Designing a minibinder against an Aphanomyces ACB domain

A phenylalanine, flanked on its helix by a tyrosine and a lysine, marked the site on this target, an ACB domain-containing protein from Aphanomyces. All structures and binding effects described here came from computation, and none should be taken as an experimental result.

Target: MPPLEKDAFEEVVASHLSGWTPATTPSNADKLKLYALFKQGTVGDNKSSRPGVFDVAGRAKWDAWASKKGLTKQAAQEAYVAEIARQKSVYKSKL

Starting binder, 87 residues: MLSKKEVKLVEKELEILLKELREEHGFTDSEIKIIRLMVEKLVEKIQNGEIKKKSANDFLEKVKFLYVEKPGVIKSFIRFLKRGFGV

Here is the predicted structure of the unmutated complex.
Amino acid sequence: MPPLEKDAFEEVVASHLSGWTPATTPSNADKLKLYALFKQGTVGDNKSSRPGVFDVAGRAKWDAWASKKGLTKQAAQEAYVAEIARQKSVYKSKL
Amino acid sequence: MLSKKEVKLVEKELEILLKELREEHGFTDSEIKIIRLMVEKLVEKIQNGEIKKKSANDFLEKVKFLYVEKPGVIKSFIRFLKRGFGV
């Protein structure tokens, strides 16, 4: 098994964002999981201020990212790649 | 399909976008690589006939999900799509 190529995570993210349309809509929890792993894998630990109480969607995203605190960028990137593969299996591709 | 002139315009506008994202919105190297790769894949799909040029707006919804709390980023992407892809 060759080692992961440089930018393998970035390639998977870009491919997902540019192309994959699931056959059924993923759950909010699954969308938030990918979001959280994306932020942890690109930025690292969440050091931002939590959004205000009326920004319910923003708070959910903030909380999901914060729950990954302590994962290294590499660990989060690996988890993202595994999770996108899992979601492609569960939700299938429309095309 | 995009002409050679249109591809060069997208490339020029992409570099402007990436500079704005890095300098004004603090995008990390990994985020910049992702955005560059996304646009490259979008152009490739247009050139291969997989999608139409106007479909460039469809990926904006995915970007909005990732950056809804940063309206300056969304404005930068909208400007890029209009100036680069004409959409």

The binder's second helix lay along the target from D7 to S18 and also reached target T42. Its third helix and the following loop met target L17, Y35, F38 and K61. Each variant carried swaps in the binder and was compared with the parent, the best design up to that point. Target residues are labelled as such, and all others belong to the binder.

Variant 1. V10I was predicted to be harmless but brought no advantage. The swap added one carbon to a branched side chain in the first helix, where neither residue made steady contact with the target. The starting design remained the parent.

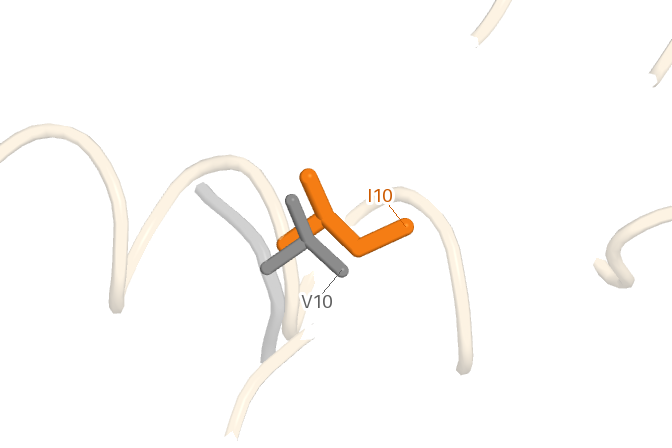
V10I, with no target residue near enough to draw; close-ups show old side chains in gray, new ones in orange and target residues in blue. Dashes in these pictures mark polar contacts in a single prediction; only those that persist from model to model count as bonds in the text.

Variant 2. M38N with E69K was predicted to be very damaging. M38 had rested against target A14 and L17, and E69 had grazed target Y35, but the variant could not be placed on the target with confidence. A polar amide facing a nonpolar patch, a reversed charge in the loop, or both could have been responsible.

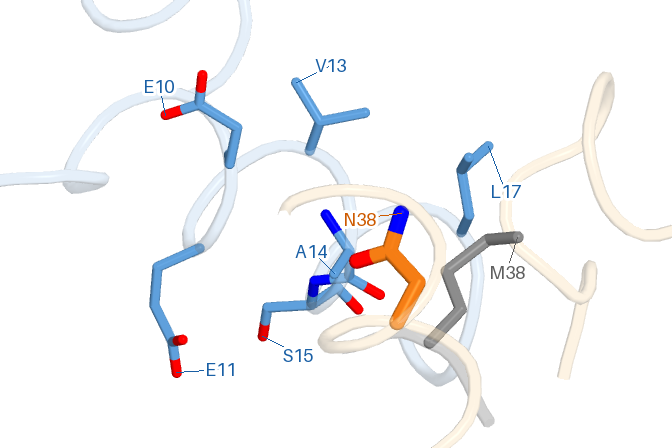
M38N laid onto the earlier design's pose, near target V13, A14 and L17.

Variant 3. K45T with L66M was expected to give a weaker binder. M66 kept the leucine's contacts with target L17 and F38, but the short threonine lost the lysine's hydrogen bond to the backbone of target S18. Although L37 gained contacts, K41 lost its salt bridge to target E11 and Y67 left target F38. These losses may explain the decline, which could not be assigned to either swap.

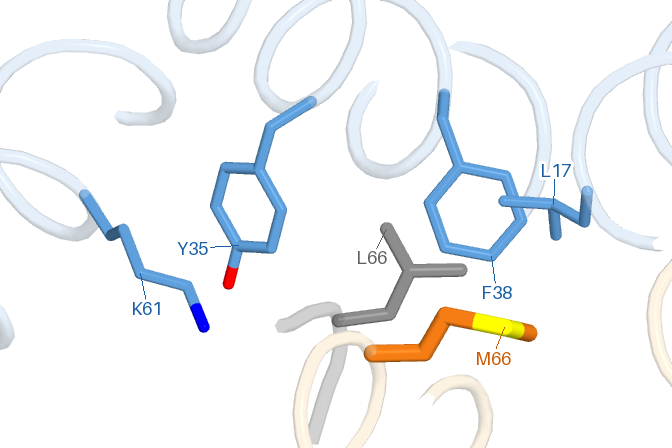
L66M beside target L17, Y35, F38 and K61.

Variant 4. L66A was predicted to be tolerated, with no gain to displace the parent. Alanine no longer reached target L17, but still touched target F38 and made a backbone hydrogen bond to target K39. Y67 lost its contact, while S30 and L37 gained packing on target E10 and A14, respectively. A large side chain at 66 was apparently dispensable.

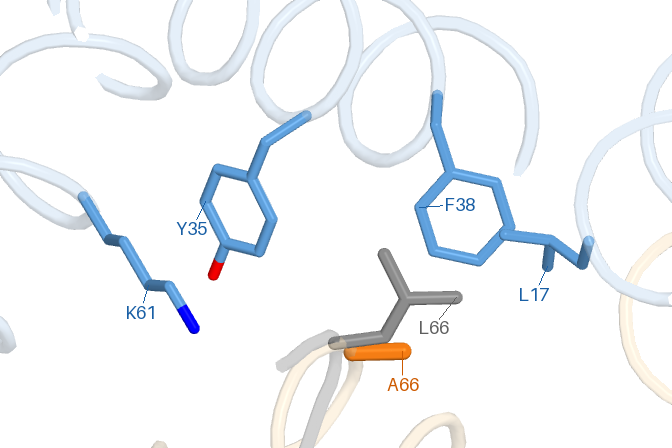
L66A beside target L17, Y35, F38 and K61.

Variant 5. The predicted effect of E69M was strongly negative. The loop glutamate had only brushed target Y35, and methionine found no steady partner. K62 lost its hydrogen bond to the backbone of target L17, and F65 came away from target Y35. The slight contact of E69 hardly explained such a penalty; its charge may have helped position the loop near the target's lysines.

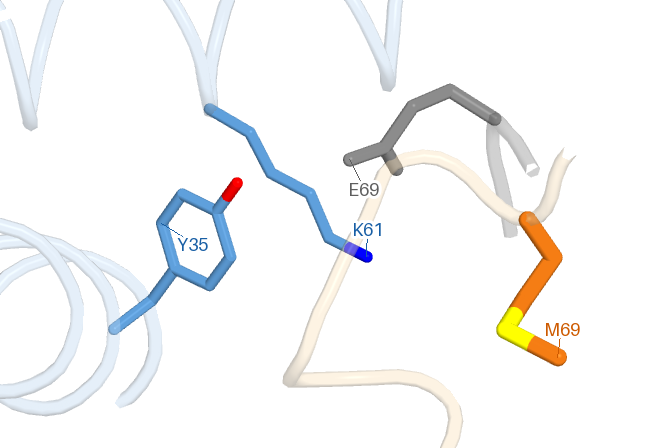
E69M near target Y35 and K61.

Variant 6. M38F with F59M was predicted to be advantageous, and this variant became the parent. In the second helix, the new ring lay on target L17 and S18, whereas methionine had covered target A14 and L17. Position 59, in the third helix, had no steady target contact before or after. The ring may have suited the leucine's nonpolar surface, but an indirect effect of M59 was also possible.

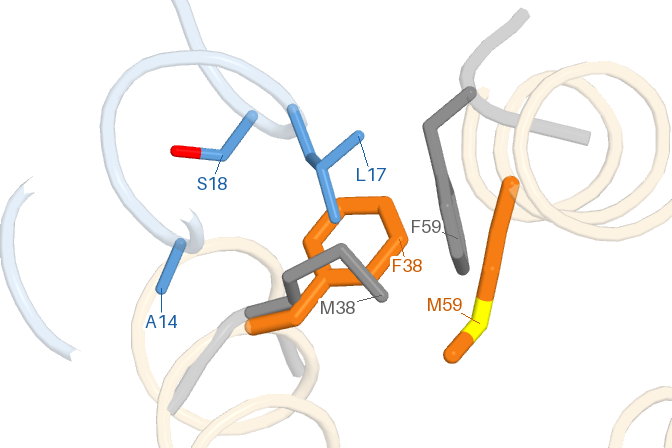
M38F and F59M, with target A14, L17 and S18.

Variant 7. K33A with K64N was predicted to be harmful. K33 had formed a salt bridge with target D7 and leaned on target E10. Alanine barely reached that glutamate, and S30 lost its hydrogen bond to it. Since position 64 only skimmed target K61 in either form, removing a positive charge from this acidic patch was the likelier cause.

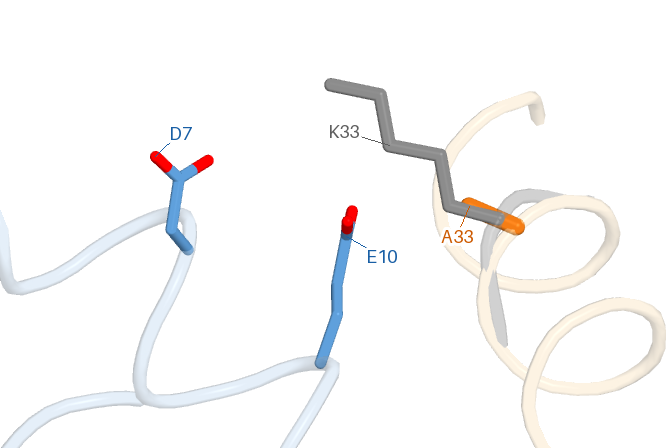
K33A opposite target D7 and E10.

Variant 8. A much weaker binder was expected from E31D with L37V. Both swaps shortened side chains in the second helix. D31 only grazed target F38 and T42, where E31 had packed on the threonine, and V37 met target A14 instead of E10. T28 and S30 also lost their contacts with target T42, suggesting that this end of the helix had loosened.

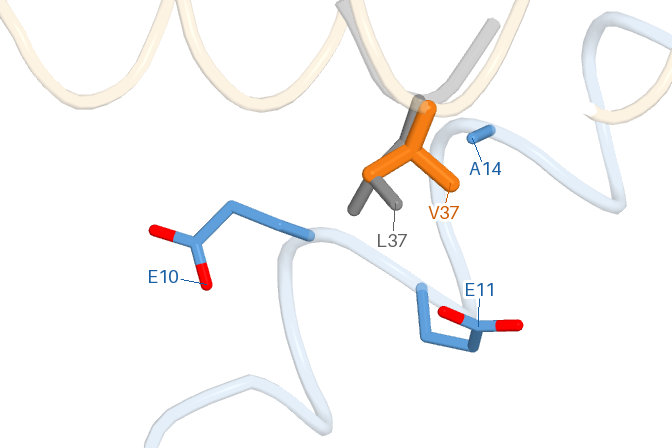
L37V facing target E10, E11 and A14.

Variant 9. Y67F had a negative predicted effect. The loop's ring still lay against target F38, and E31 even gained a salt bridge to target K39. The missing hydroxyl seemed to matter, although it had made no identified hydrogen bond to the target, so the contacts left the result unexplained.

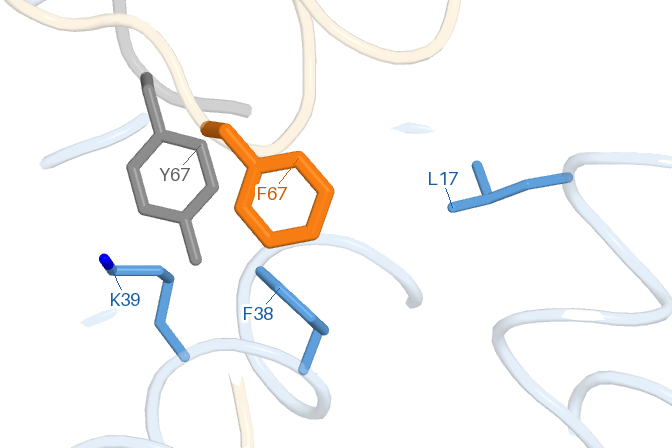
Y67F near target L17, F38 and K39.

Variant 10. F65A with Y67L was predicted to be highly damaging. A65 retained a backbone hydrogen bond to target K61 but lost the ring's packing on target Y35 and K61, while L67 made no steady contact with target F38. A new salt bridge from E31 to target K39 did not compensate. Removing both rings probably left the target's aromatic patch poorly covered.

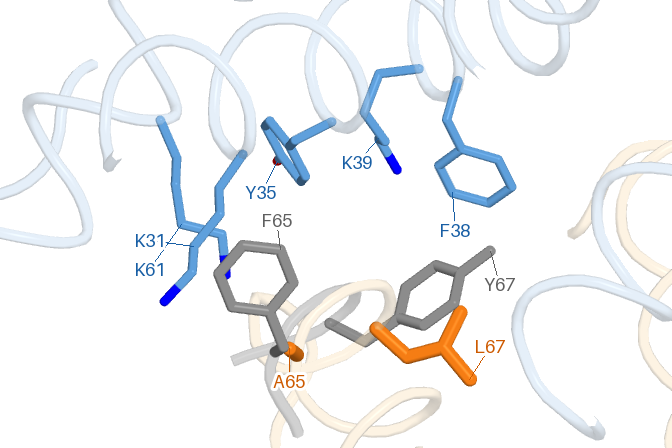
F65A and Y67L, with target Y35, F38, K39 and K61.

Variant 11. T28Q with K41R was predicted to weaken binding. Glutamine gave up the threonine's hydrogen bond to the backbone of target T42, and nearby S30 lost its hold on target E10 and T42. Arginine still packed on target A14 and S15, but lacked the lysine's salt bridge to target E11, hydrogen bond to target S15 and contact with target S18. Keeping the charge had not kept the interactions, though either swap could have caused the decline.

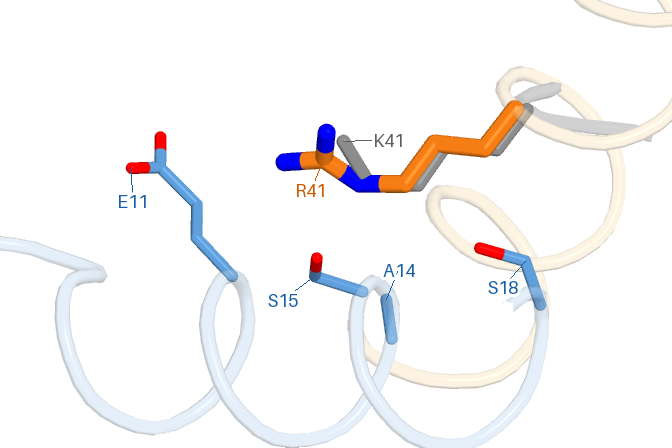
K41R beside target E11, A14, S15 and S18.

Variant 12. F38I was predicted to be harmful. Isoleucine touched target A14 and L17 in place of the ring's target L17 and S18. Being nonpolar was evidently not enough: a shorter side chain, branched close to the backbone, may have fitted this patch or the binder's own helix less well.

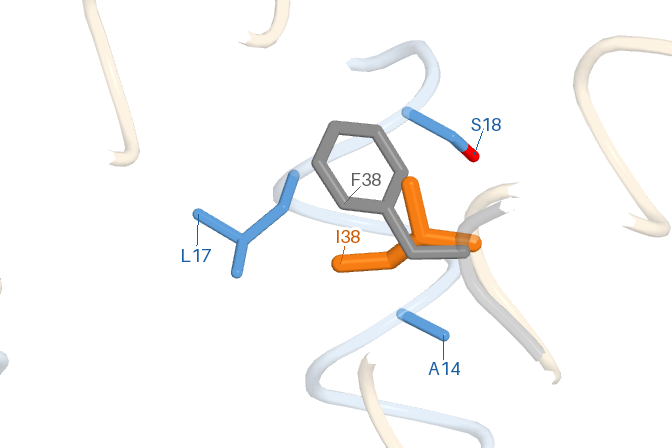
F38I against target A14, L17 and S18.

Variant 13. For S30T with K41Y, the predicted effect was severely negative. Neither new residue held a steady contact, so the serine's hydrogen bond to target E10 and the lysine's whole network around target E11 and S15 disappeared. T28, K62 and F65 lost contacts too. The added bulk or the lost charge may have disturbed the seating of the entire binder.

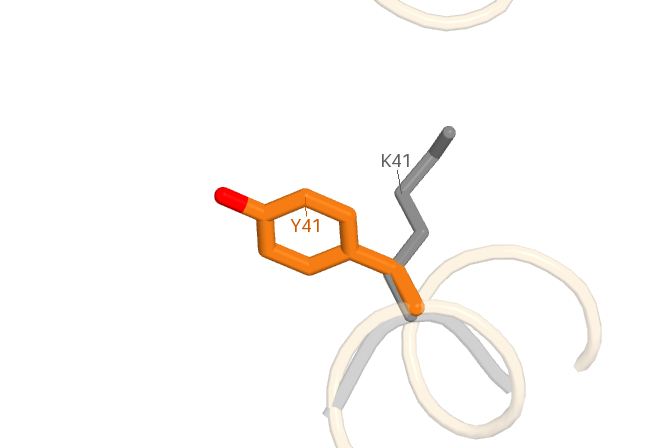
K41Y, with the old binder laid onto the new pose and no target residue close enough to draw.

Variant 14. V68P was predicted to be helpful and was carried forward in the new parent. Valine had barely met target K61, whereas proline packed against it. Proline restricts backbone rotation, so it may have steadied the loop after the third helix while offering a nonpolar surface to the lysine's hydrocarbon chain.

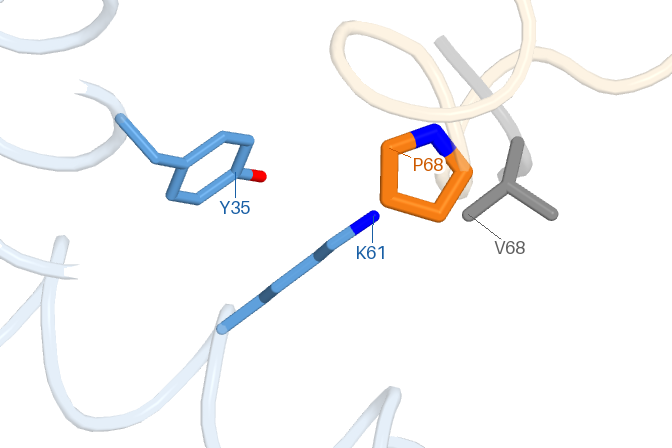
V68P near target Y35 and K61.

Variant 15. K62Y with K64E was expected to make a far weaker binder. Tyrosine reached target L17, W20 and K31 but gave up the lysine's hydrogen bond to the backbone of target L17, and E64 lost a faint contact with target K61. Despite gains elsewhere, F65 left target Y35, L66 left target F38 and K41 left target S18. The bulky ring or the change in charge may have shifted the third helix.

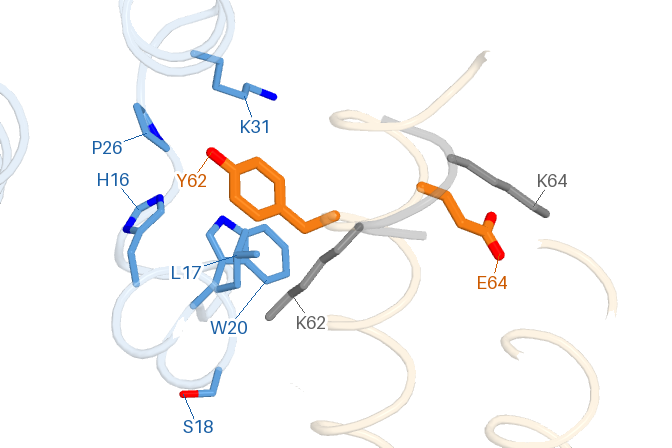
K62Y and K64E, with target L17, S18, W20 and K31.

Variant 16. L37M was predicted to be neutral, and the parent was retained. The flexible methionine spread across target D7, E10 and E11, where leucine had packed only on target E10. Extra nonpolar contact with this acidic surface apparently offered little.

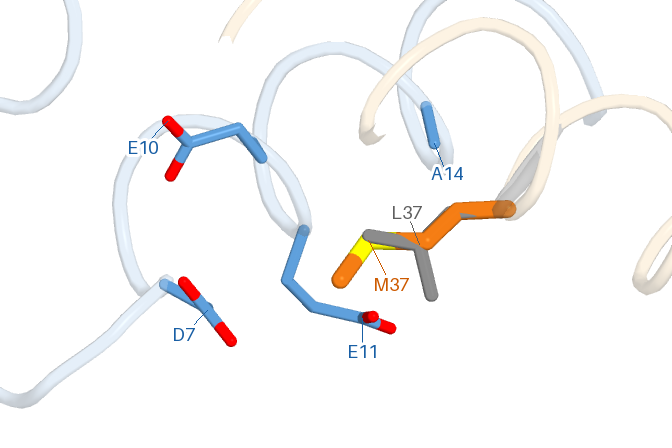
L37M facing target D7, E10, E11 and A14.

Variant 17. F38M, which restored the original residue, left predicted binding about the same and was not adopted. Methionine covered target A14 as well as the ring's partners, target L17 and S18, while K45 lost its packing on that serine. The ring was therefore unnecessary in this background, and the gain in variant 6 could not safely be credited to it alone.

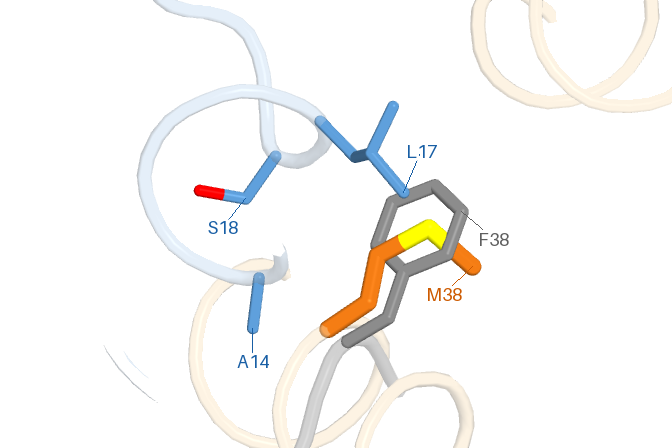
F38M against target A14, L17 and S18.

Variant 18. F38M with K45R was predicted to be tolerated, without improving on the parent. M38 kept the contacts with target L17 and S18, and arginine donated a hydrogen bond to the backbone of target S18, a residue on which lysine had simply rested. Either long, basic side chain seemed to suit this edge.

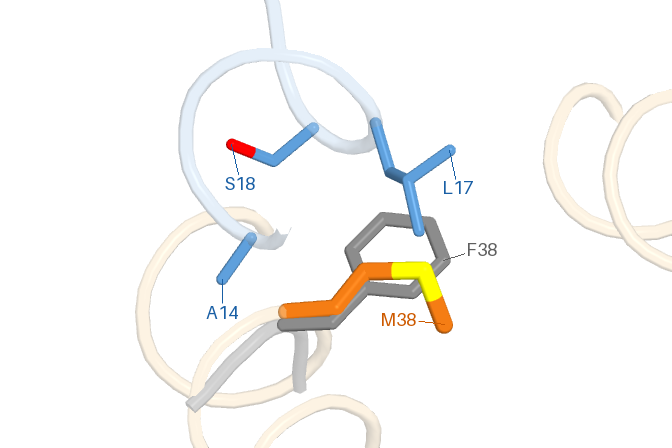
F38M in the paired variant, beside target A14, L17 and S18.

Variant 19. K33L with L37E was predicted to be very harmful. Leucine still touched target E10 but could not form the salt bridge to target D7. E37 traded packing on target E10 for a hydrogen bond to the backbone of target E11, and I34 gained contact with target F9. Removing a positive charge and adding a negative one opposite three acidic residues probably outweighed these gains.

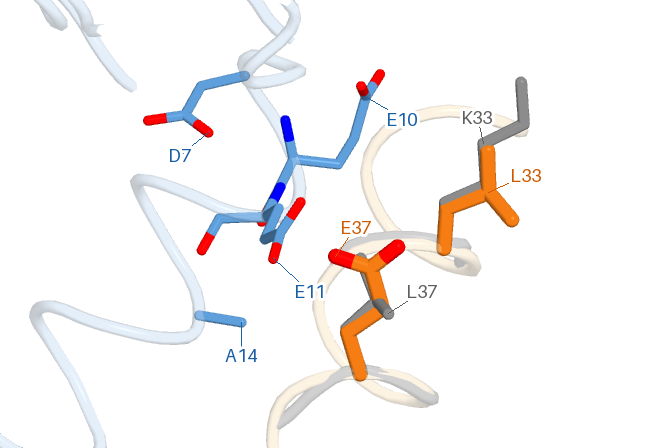
L37E and K33L opposite target D7, E10, E11 and A14.

The best design was variant 14, which carried M38F, F59M and V68P. It was expected to be a much stronger binder than the start, and its interface was modelled with confidence.

Final binder: MLSKKEVKLVEKELEILLKELREEHGFTDSEIKIIRLFVEKLVEKIQNGEIKKKSANDMLEKVKFLYPEKPGVIKSFIRFLKRGFGV

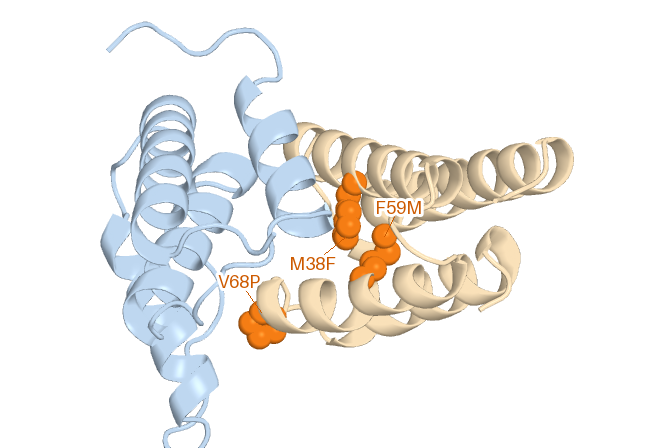
The final complex, with the target pale blue, the binder pale orange and side chains that differ from the start as orange spheres.

Along the acidic stretch of target D7, E10 and E11, the predictions favored lysines at binder positions 33 and 41, with leucine or methionine at 37. Near target T42, they favored keeping T28, S30 and E31, although these five polar residues were only ever changed in paired swaps. I34, which packed on target E10 and V13, went untested.

Around target L17 and S18, the predictions favored phenylalanine or methionine at 38 over isoleucine, lysine or arginine at 45, and retention of K62 as a hydrogen bond donor. At target Y35, F38 and K61, they favored a ring at 65, tyrosine at 67 and proline at 68, while 66 could be as small as alanine. They also favored glutamate at 69, which formed a salt bridge with target K39 in the final model. The changes to avoid were those that made the face opposite the acidic stretch more negative, stripped away the aromatic rings, removed E69, or traded specific hydrogen bonds for bulk.